Designing a minibinder against an IS200-like transposase

The target is a transposase IS200-like domain-containing protein from Bacteroidota.

Target sequence: MTIRRELETTAGIFFITFTCYSWLPLFTITDGYGLVYKQFDVLRSEQHAIVGYVTMPNHVHVLVSFTGQVNSINSRIGTLKRFLAYDLVKLLKLRKEIVVLQYLADGVNTYDRKKGKLHEVFEPSFDIKQCYTTRFLKQKLEYIHANPCRGKWRLCVSPEEYVHSSANYYLTGQPGIYRVRHYLDL

Starting binder sequence: MSEEEEEIARQAVALLIALEYGLFKVDDDGHYYNIYTGETYTSEEVEDIKKKAEPFIKKLLEKLK

This is the structural model for those sequences.
């Protein structure tokens, strides 16, 4: 039963999106794409799998297969964002991005400032959607892989040419800059 | 500045940061193209954004003194 098997295959896969504060292109400003891969490696060390991704100048889409016990996926992604934010601030300081750093500092609300937060690096909300079917998963993979080439972006001519995505792997079989786990190999 | 005016100025600074870091392309009509919003801007609109951003930039730079 193809539909039943597809649901069982993707049951632990989540489509996650998080965005830099004020949609600032912090990954481009810092050339900090490797920091995202560092956090993906932390998830993998916890036995989770990265199924697909794209890192845009100002946001991340990632498909994660969560295996084992995770008390709250929302909490786990919150932790990922927090550590990623610390590293992005370090790169901003190293690059002497003073106006950007002051902008992020000015974005911290009163409550968080009293608790010692110095910079607002990501929008506080993020989107999580469970991939209940292989069709939905494939639709999201196609969506995120096309994102750098769609409309007015013009970051690349074709999806497999964008370095910071899983498109090359899924379209050509060649590993890209960061190795993902094909959803059929989970 | 009112809270509304400050928010407009903050948004203008975010747009200038994106423009400044070369994350835009000039489209076939010679307009500025903001890659993170997908919006296009004329040269006149970019100058207007600079004017709206100026009070917030001055505020940020004053914090460095």
């Amino acid at each position: 039963m193809t539909i039943r098997r597809e649901l069982e295959t993707t049951a632990g896969i989540f489509f996650i999106t998080f965005t830099c504060y004020s949609w600032l292109p912090l990954f481009t400003i810092t050339d900090g794409y490797g920091l995202v891969y560092k956090q993906f490696d932390v998830l993998r060390s916890e036995q989770h799998a990265i199924v697909g991704y794209v890192t845009m100048p100002n946001h991340v889409h990632v498909l994660v297969s969560f295996t084992g016990q995770v008390n709250s996926i929302n909490s786990r992604i919150g932790t990922l964002k927090r550590f990623l934010a610390y590293d992005l601030v370090k790169l901003l300081k190293l690059r002497k991005e003073i106006v950007v750093l002051q902008y992020l500092a000015d974005g911290v609300n009163t409550y968080d400032r009293k608790k010692g937060k110095l910079h607002e690096v990501f929008e506080p909300s993020f989107d999580i959607k469970q991939c209940y079917t292989t069709r939905f998963l494939k639709q999201k993979l196609e969506y995120i892989h096309a994102n750098p080439c769609r409309g007015k972006w013009r970051l690349c001519v074709s999806p497999e040419e964008y370095v910071h995505s899983s498109a090359n792997y899924y379209l050509t079989g060649q590993p890209g800059i960061y190795r993902v786990r094909h959803y059929l190999d989970l | 500045m009112s809270e509304e005016e400050e928010e407009i100025a903050r948004q203008a600074v975010a747009l200038l940061i994106a423009l400044e870091y070369g994350l835009f392309k000039v489209d076939d009509d010679g307009h500025y193209y903001n890659i993170y919003t997908g919006e296009t801007y004329t040269s006149e609109e970019v100058e207007d954004i600079k004017k709206k951003a100026e009070p917030f930039i001055k505020k940020l730079l004053e914090k460095l003194k």

All structures and binding outcomes here are computational predictions, and none has been measured.

The first step mutates binder Lys63 to Arg, and our calculations indicate that this is about neutral for complex formation. From the binder's second helix, lysine rests against target Gln102 and forms a salt bridge with target Asp106. Arginine keeps the positive charge and the bridge but loses the Gln102 contact. The starting design remains the parent, the best design so far, on which the next mutation is made.

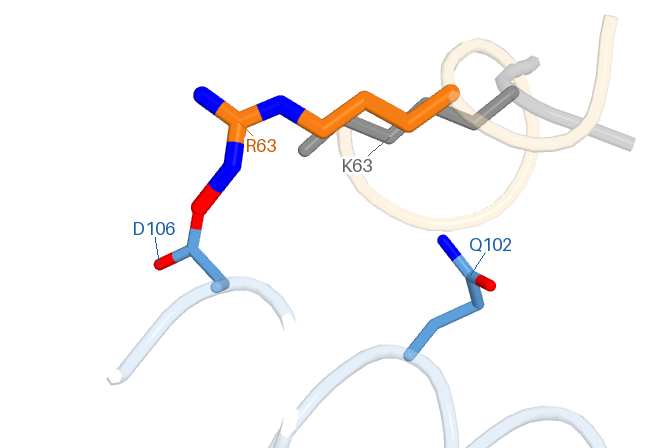
Binder Lys63 to Arg beside target Gln102 and Asp106, with the old side chain gray, the new one orange and target residues blue. Dashes in these pictures mark polar contacts in a single prediction; some don't hold up in repeat predictions, and the text doesn't count them.

Should Lys63 become Glu instead, recognition of the target is predicted to continue essentially unaltered. Glutamate gives up both of lysine's contacts and puts a negative charge near target Asp106. Since even charge reversal is tolerated, this salt bridge probably contributes little. The parent keeps Lys63.

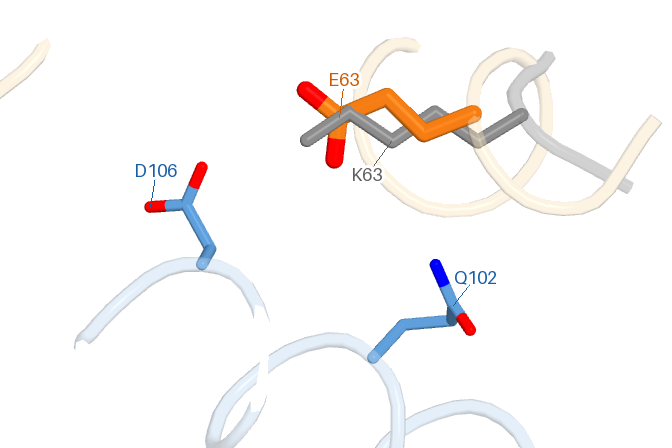
Binder Lys63 to Glu, with target Gln102 and Asp106.

Compared with the parent, the binder carrying Leu60 to Tyr shows a loss of predicted affinity. Leucine, also on the second helix, lies against target Gln102, Tyr103 and Asp106. The larger aromatic ring may not fit there, although the variant cannot be placed reliably enough to tell. Leu60 stays.

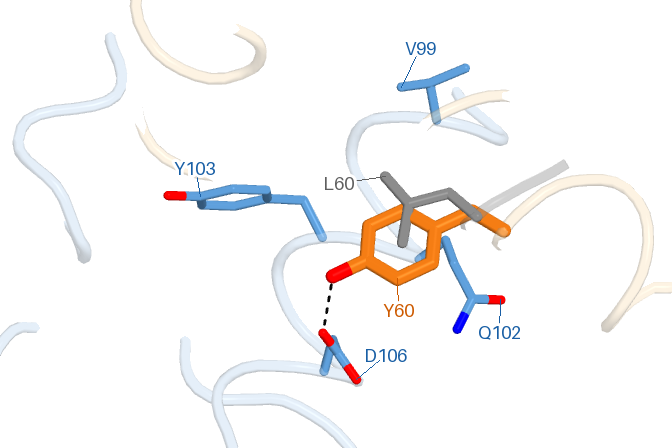
Binder Leu60 to Tyr, with target Val99, Gln102, Tyr103 and Asp106.

Ile17 to Tyr, on the binder's first helix, is a predicted loss for binding. Isoleucine meets a hydrophobic patch formed by target Leu24 and Val100. With tyrosine, the binder's position becomes uncertain, perhaps because a long ring with a polar tip matches this patch poorly. The mutation is dropped.

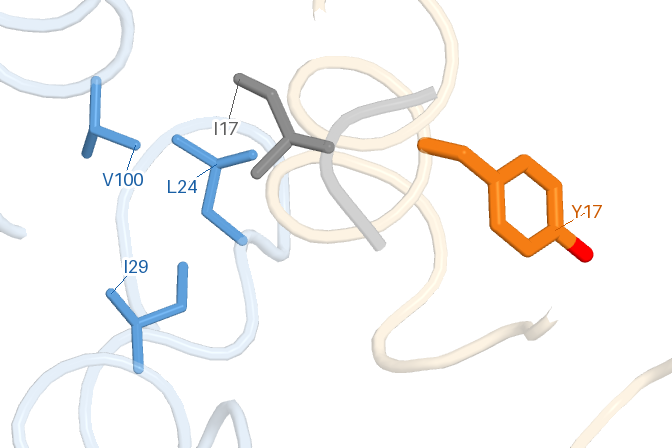
Binder Ile17 to Tyr, overlaid on the parent's pose, with target Leu24, Ile29 and Val100.

Following mutation of Ala14 to Ile, the binder is expected to hold the target less tightly. This first-helix alanine sets its methyl group against target Tyr103. The variant yields no dependable model of the complex, but a branched side chain plausibly needs more room than the site offers. Alanine is retained.

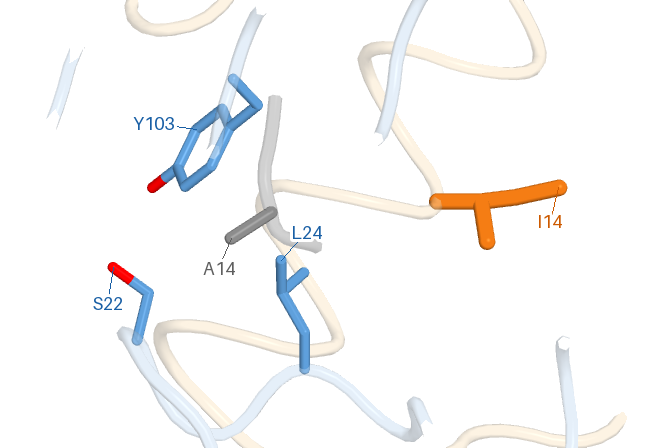
Binder Ala14 to Ile, overlaid on the parent's pose, with target Ser22, Leu24 and Tyr103.

The next step pairs Val13 to Asn with Ile17 to Trp, which our calculations indicate strongly disfavors complex formation. In the parent's first helix, Val13 touches target Tyr103, while Ile17 covers target Leu24 and Val100. The new contacts are uncertain. Added polarity at one position, added bulk at the other, or both could be responsible, and neither mutation is kept.

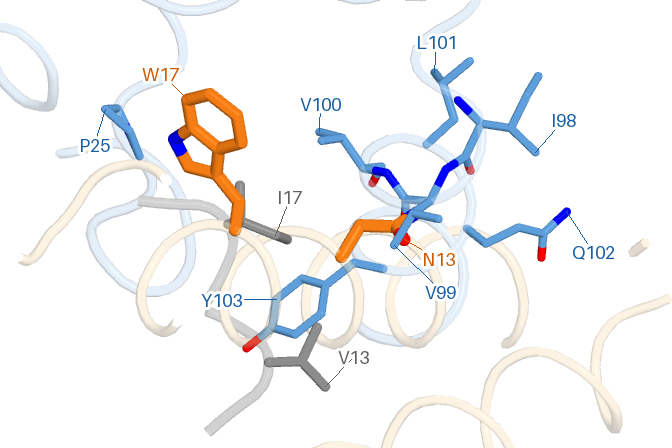
Binder Val13 to Asn and Ile17 to Trp, overlaid on the parent's pose, with target residues including Pro25, Val100 and Tyr103.

Should Ile17 to Val and Ala18 to Glu be made together, modelled recognition deteriorates. Valine trims the side chain that meets target Leu24 and Val100, and glutamate introduces a charge where alanine only grazes target Pro25. Either might weaken a hydrophobic contact, but the variant has no trustworthy bound arrangement to inspect. The parent is unchanged.

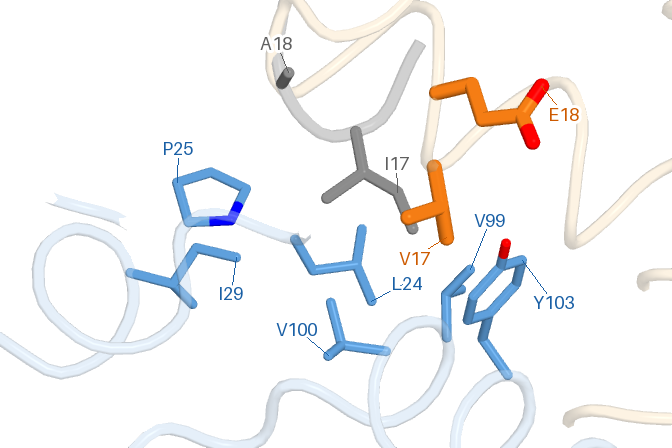
Binder Ile17 to Val and Ala18 to Glu, with target residues including Leu24, Pro25 and Val100.

Relative to the parent, the binder carrying Glu7 to Lys and Tyr36 to Ile shows a gain in predicted affinity. Position 7, on the first helix, has no consistent target contact with either residue. In a binder loop, Tyr36 lies against target Trp23, Pro25, Asn58 and Trp153, whereas isoleucine meets Pro57 and Trp153. Binder Ile57 and Leu60 also pick up target Val99. A compact hydrophobic residue may seat the loop better, though the charge change could contribute too. Both mutations enter the new parent.

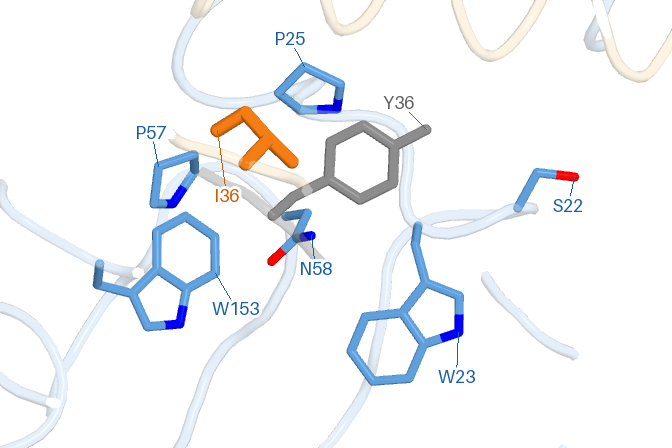
Binder Tyr36 to Ile, with target residues including Trp23, Pro25, Pro57 and Trp153.

Tyr33 to Trp is a large loss for computed binding. On the binder's second strand, tyrosine hydrogen bonds to the backbone of target Lys152 and leans on target Arg154. Tryptophan is bulkier and lacks the hydroxyl, so it may be unable to reproduce that fit, although its placement is unresolved. Tyr33 stays.

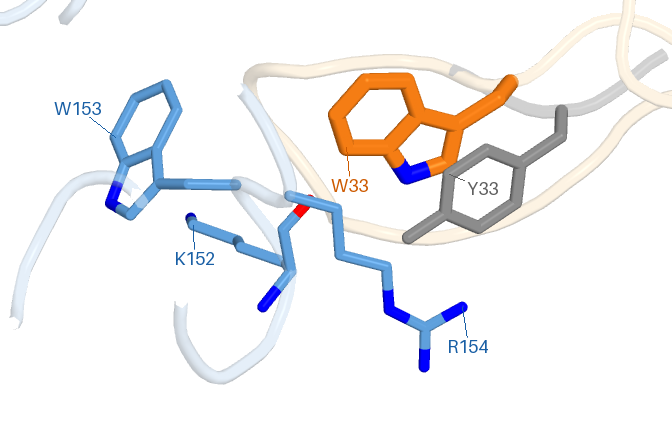
Binder Tyr33 to Trp, with target Lys152, Trp153 and Arg154.

After Ile36 is changed to Asp, the binder is predicted to bind less tightly. Isoleucine's contacts with target Pro57 and Trp153 disappear, and aspartate finds no lasting partner. Binder Tyr33 also loses its hydrogen bond to target Lys152. A small charged group seems ill suited to these largely nonpolar rings, and the parent keeps Ile36.

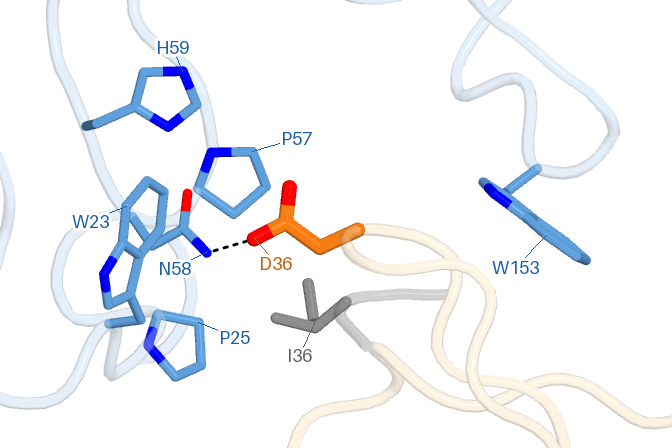
Binder Ile36 to Asp, with target residues including Pro25, Pro57 and Trp153.

For Leu23 to Met, our calculations indicate that complex formation is strongly favored. In the current parent, this loop leucine makes no stable contact with the target. Methionine reaches target Pro25, Thr28 and Pro57, probably because its longer, flexible chain can settle onto a surface that branched leucine fits poorly. Binder Arg10 also gains a hydrogen bond to the backbone of target Tyr103. Met23 is carried forward.

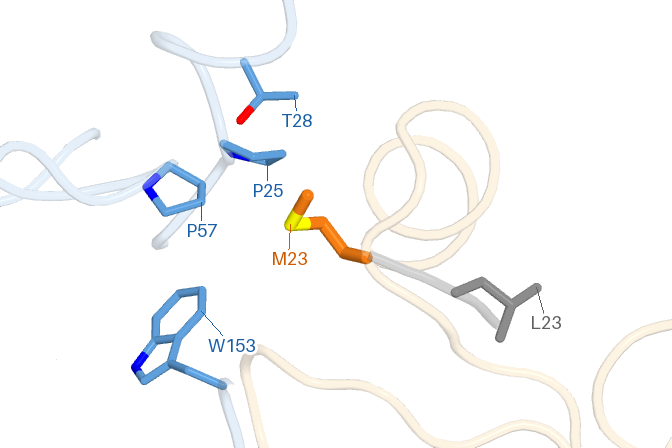
Binder Leu23 to Met, with the old binder overlaid on the new pose beside target Pro25, Thr28, Pro57 and Trp153.

Should Tyr33 become Lys, recognition is expected to deteriorate sharply. Tyrosine rests on target Lys152 in this parent, while lysine makes no sustained contact. Together with the tryptophan result, this suggests that the site depends on tyrosine's particular shape, and a positive charge may also be unwelcome near target Lys152 and Arg154. The mutation is discarded.

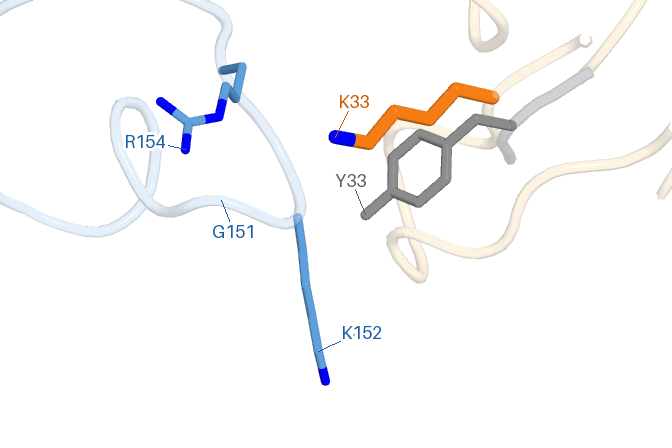
Binder Tyr33 to Lys, with target Gly151, Lys152 and Arg154.

Compared with the parent, the binder carrying Ala14 to Lys and Ile17 to Val shows a large loss of predicted affinity. Lysine still touches target Tyr103, and valine keeps target Leu24 and Val100 while adding Ile29. These contacts do not explain the loss, and neither mutation is tested alone. Both are set aside.

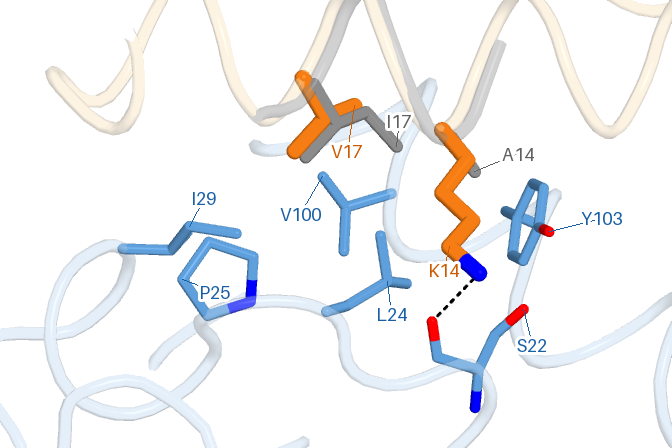
Binder Ala14 to Lys and Ile17 to Val, with target residues including Leu24, Ile29, Val100 and Tyr103.

Leu16 to Tyr combined with Ile35 to Phe is a large predicted loss for binding. Position 16, on the first helix, has no regular target partner before or after. In the loop, phenylalanine preserves isoleucine's contact with target Trp153 and adds Lys152, but binder Phe56 loses target Gln102 and Tyr103. The extra bulk at either site may shift the second helix relative to the target. Neither mutation is adopted.

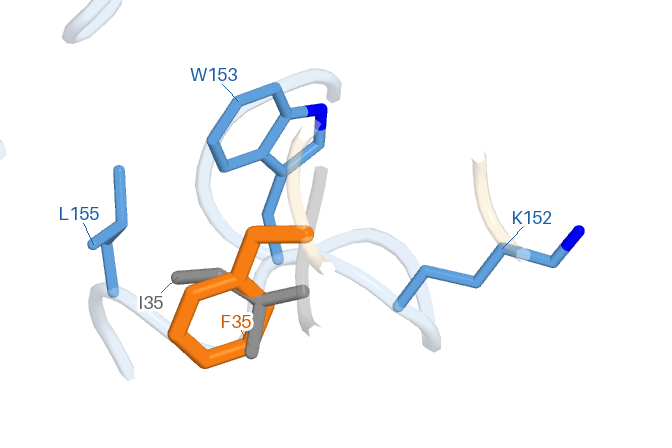
Binder Ile35 to Phe, with target Lys152, Trp153 and Leu155.

Following Tyr21 to His, on the first helix, the binder is predicted to bind more tightly. Histidine preserves tyrosine's contact with target Ile29 and its hydrogen bond to target Glu97, and now also rests against that glutamate. Binder Ile17 and Leu60 both gain contact with target Tyr103. The smaller ring may let the helices settle more snugly while retaining the polar interaction. This design becomes the parent.

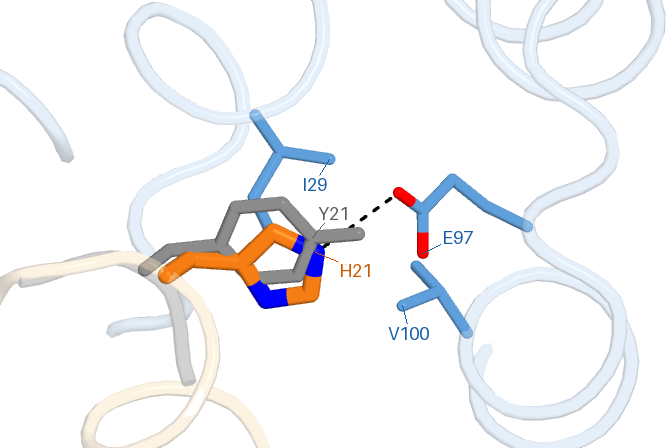
Binder Tyr21 to His, with target Ile29, Glu97 and Val100.

Leu15 to Met, our calculations indicate, is roughly neutral for complex formation. Neither side chain engages the target consistently from this first-helix position, which probably explains the tolerance. Binder His21 loses its packing against target Glu97 with little apparent cost. The parent keeps Leu15.

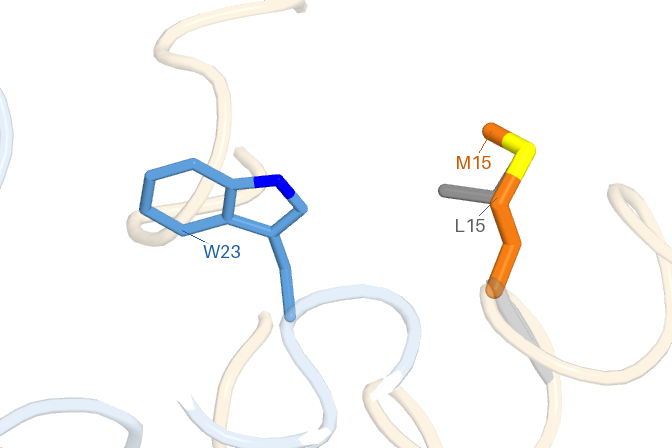
Binder Leu15 to Met, with target Trp23.

The best design overall carries Glu7 to Lys, Tyr21 to His, Leu23 to Met and Tyr36 to Ile. Its predicted binding is far better than that of the starting design, and its interface is modelled with confidence.

Final binder sequence: MSEEEEKIARQAVALLIALEHGMFKVDDDGHYYNIITGETYTSEEVEDIKKKAEPFIKKLLEKLK

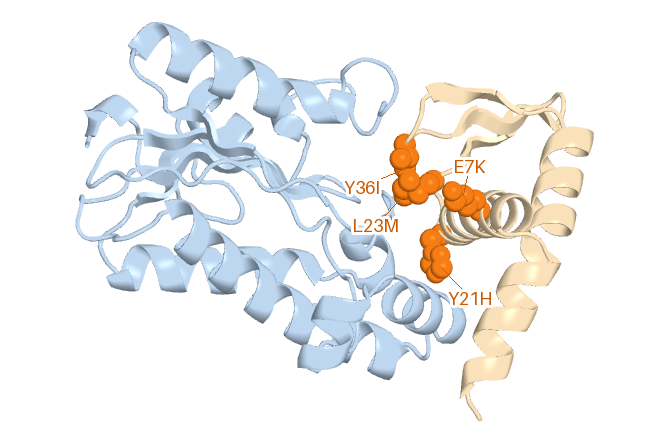
The whole final complex, with the target pale blue, the binder pale orange and side chains that differ from the start as orange spheres.

The predictions favor a binder that surrounds target Tyr103 with closely fitting, mostly nonpolar side chains. Binder Val13, Ala14, Ile17, Phe56 and Leu60 do this alongside Arg10, which also forms a salt bridge with target Asp106. Among the residues tried, small alanine is preferred at binder position 14, and aliphatic isoleucine and leucine at 17 and 60. At 21, the preference is for a compact histidine ring that hydrogen bonds to target Glu97.

Against the target's loops, the predictions favor a flexible methionine at binder position 23 to reach target Pro25, Thr28 and Pro57, and tyrosine at 33 to meet target Lys152 and Arg154. Isoleucines at 35 and 36 cover target Trp153 in the best design.

The changes to avoid, by these predictions, are extra bulk at binder positions 14, 17, 33 and 60, lysine at 33 and aspartate at 36. The charge at 63 makes little computed difference, so side-chain fit appears to matter more than that salt bridge.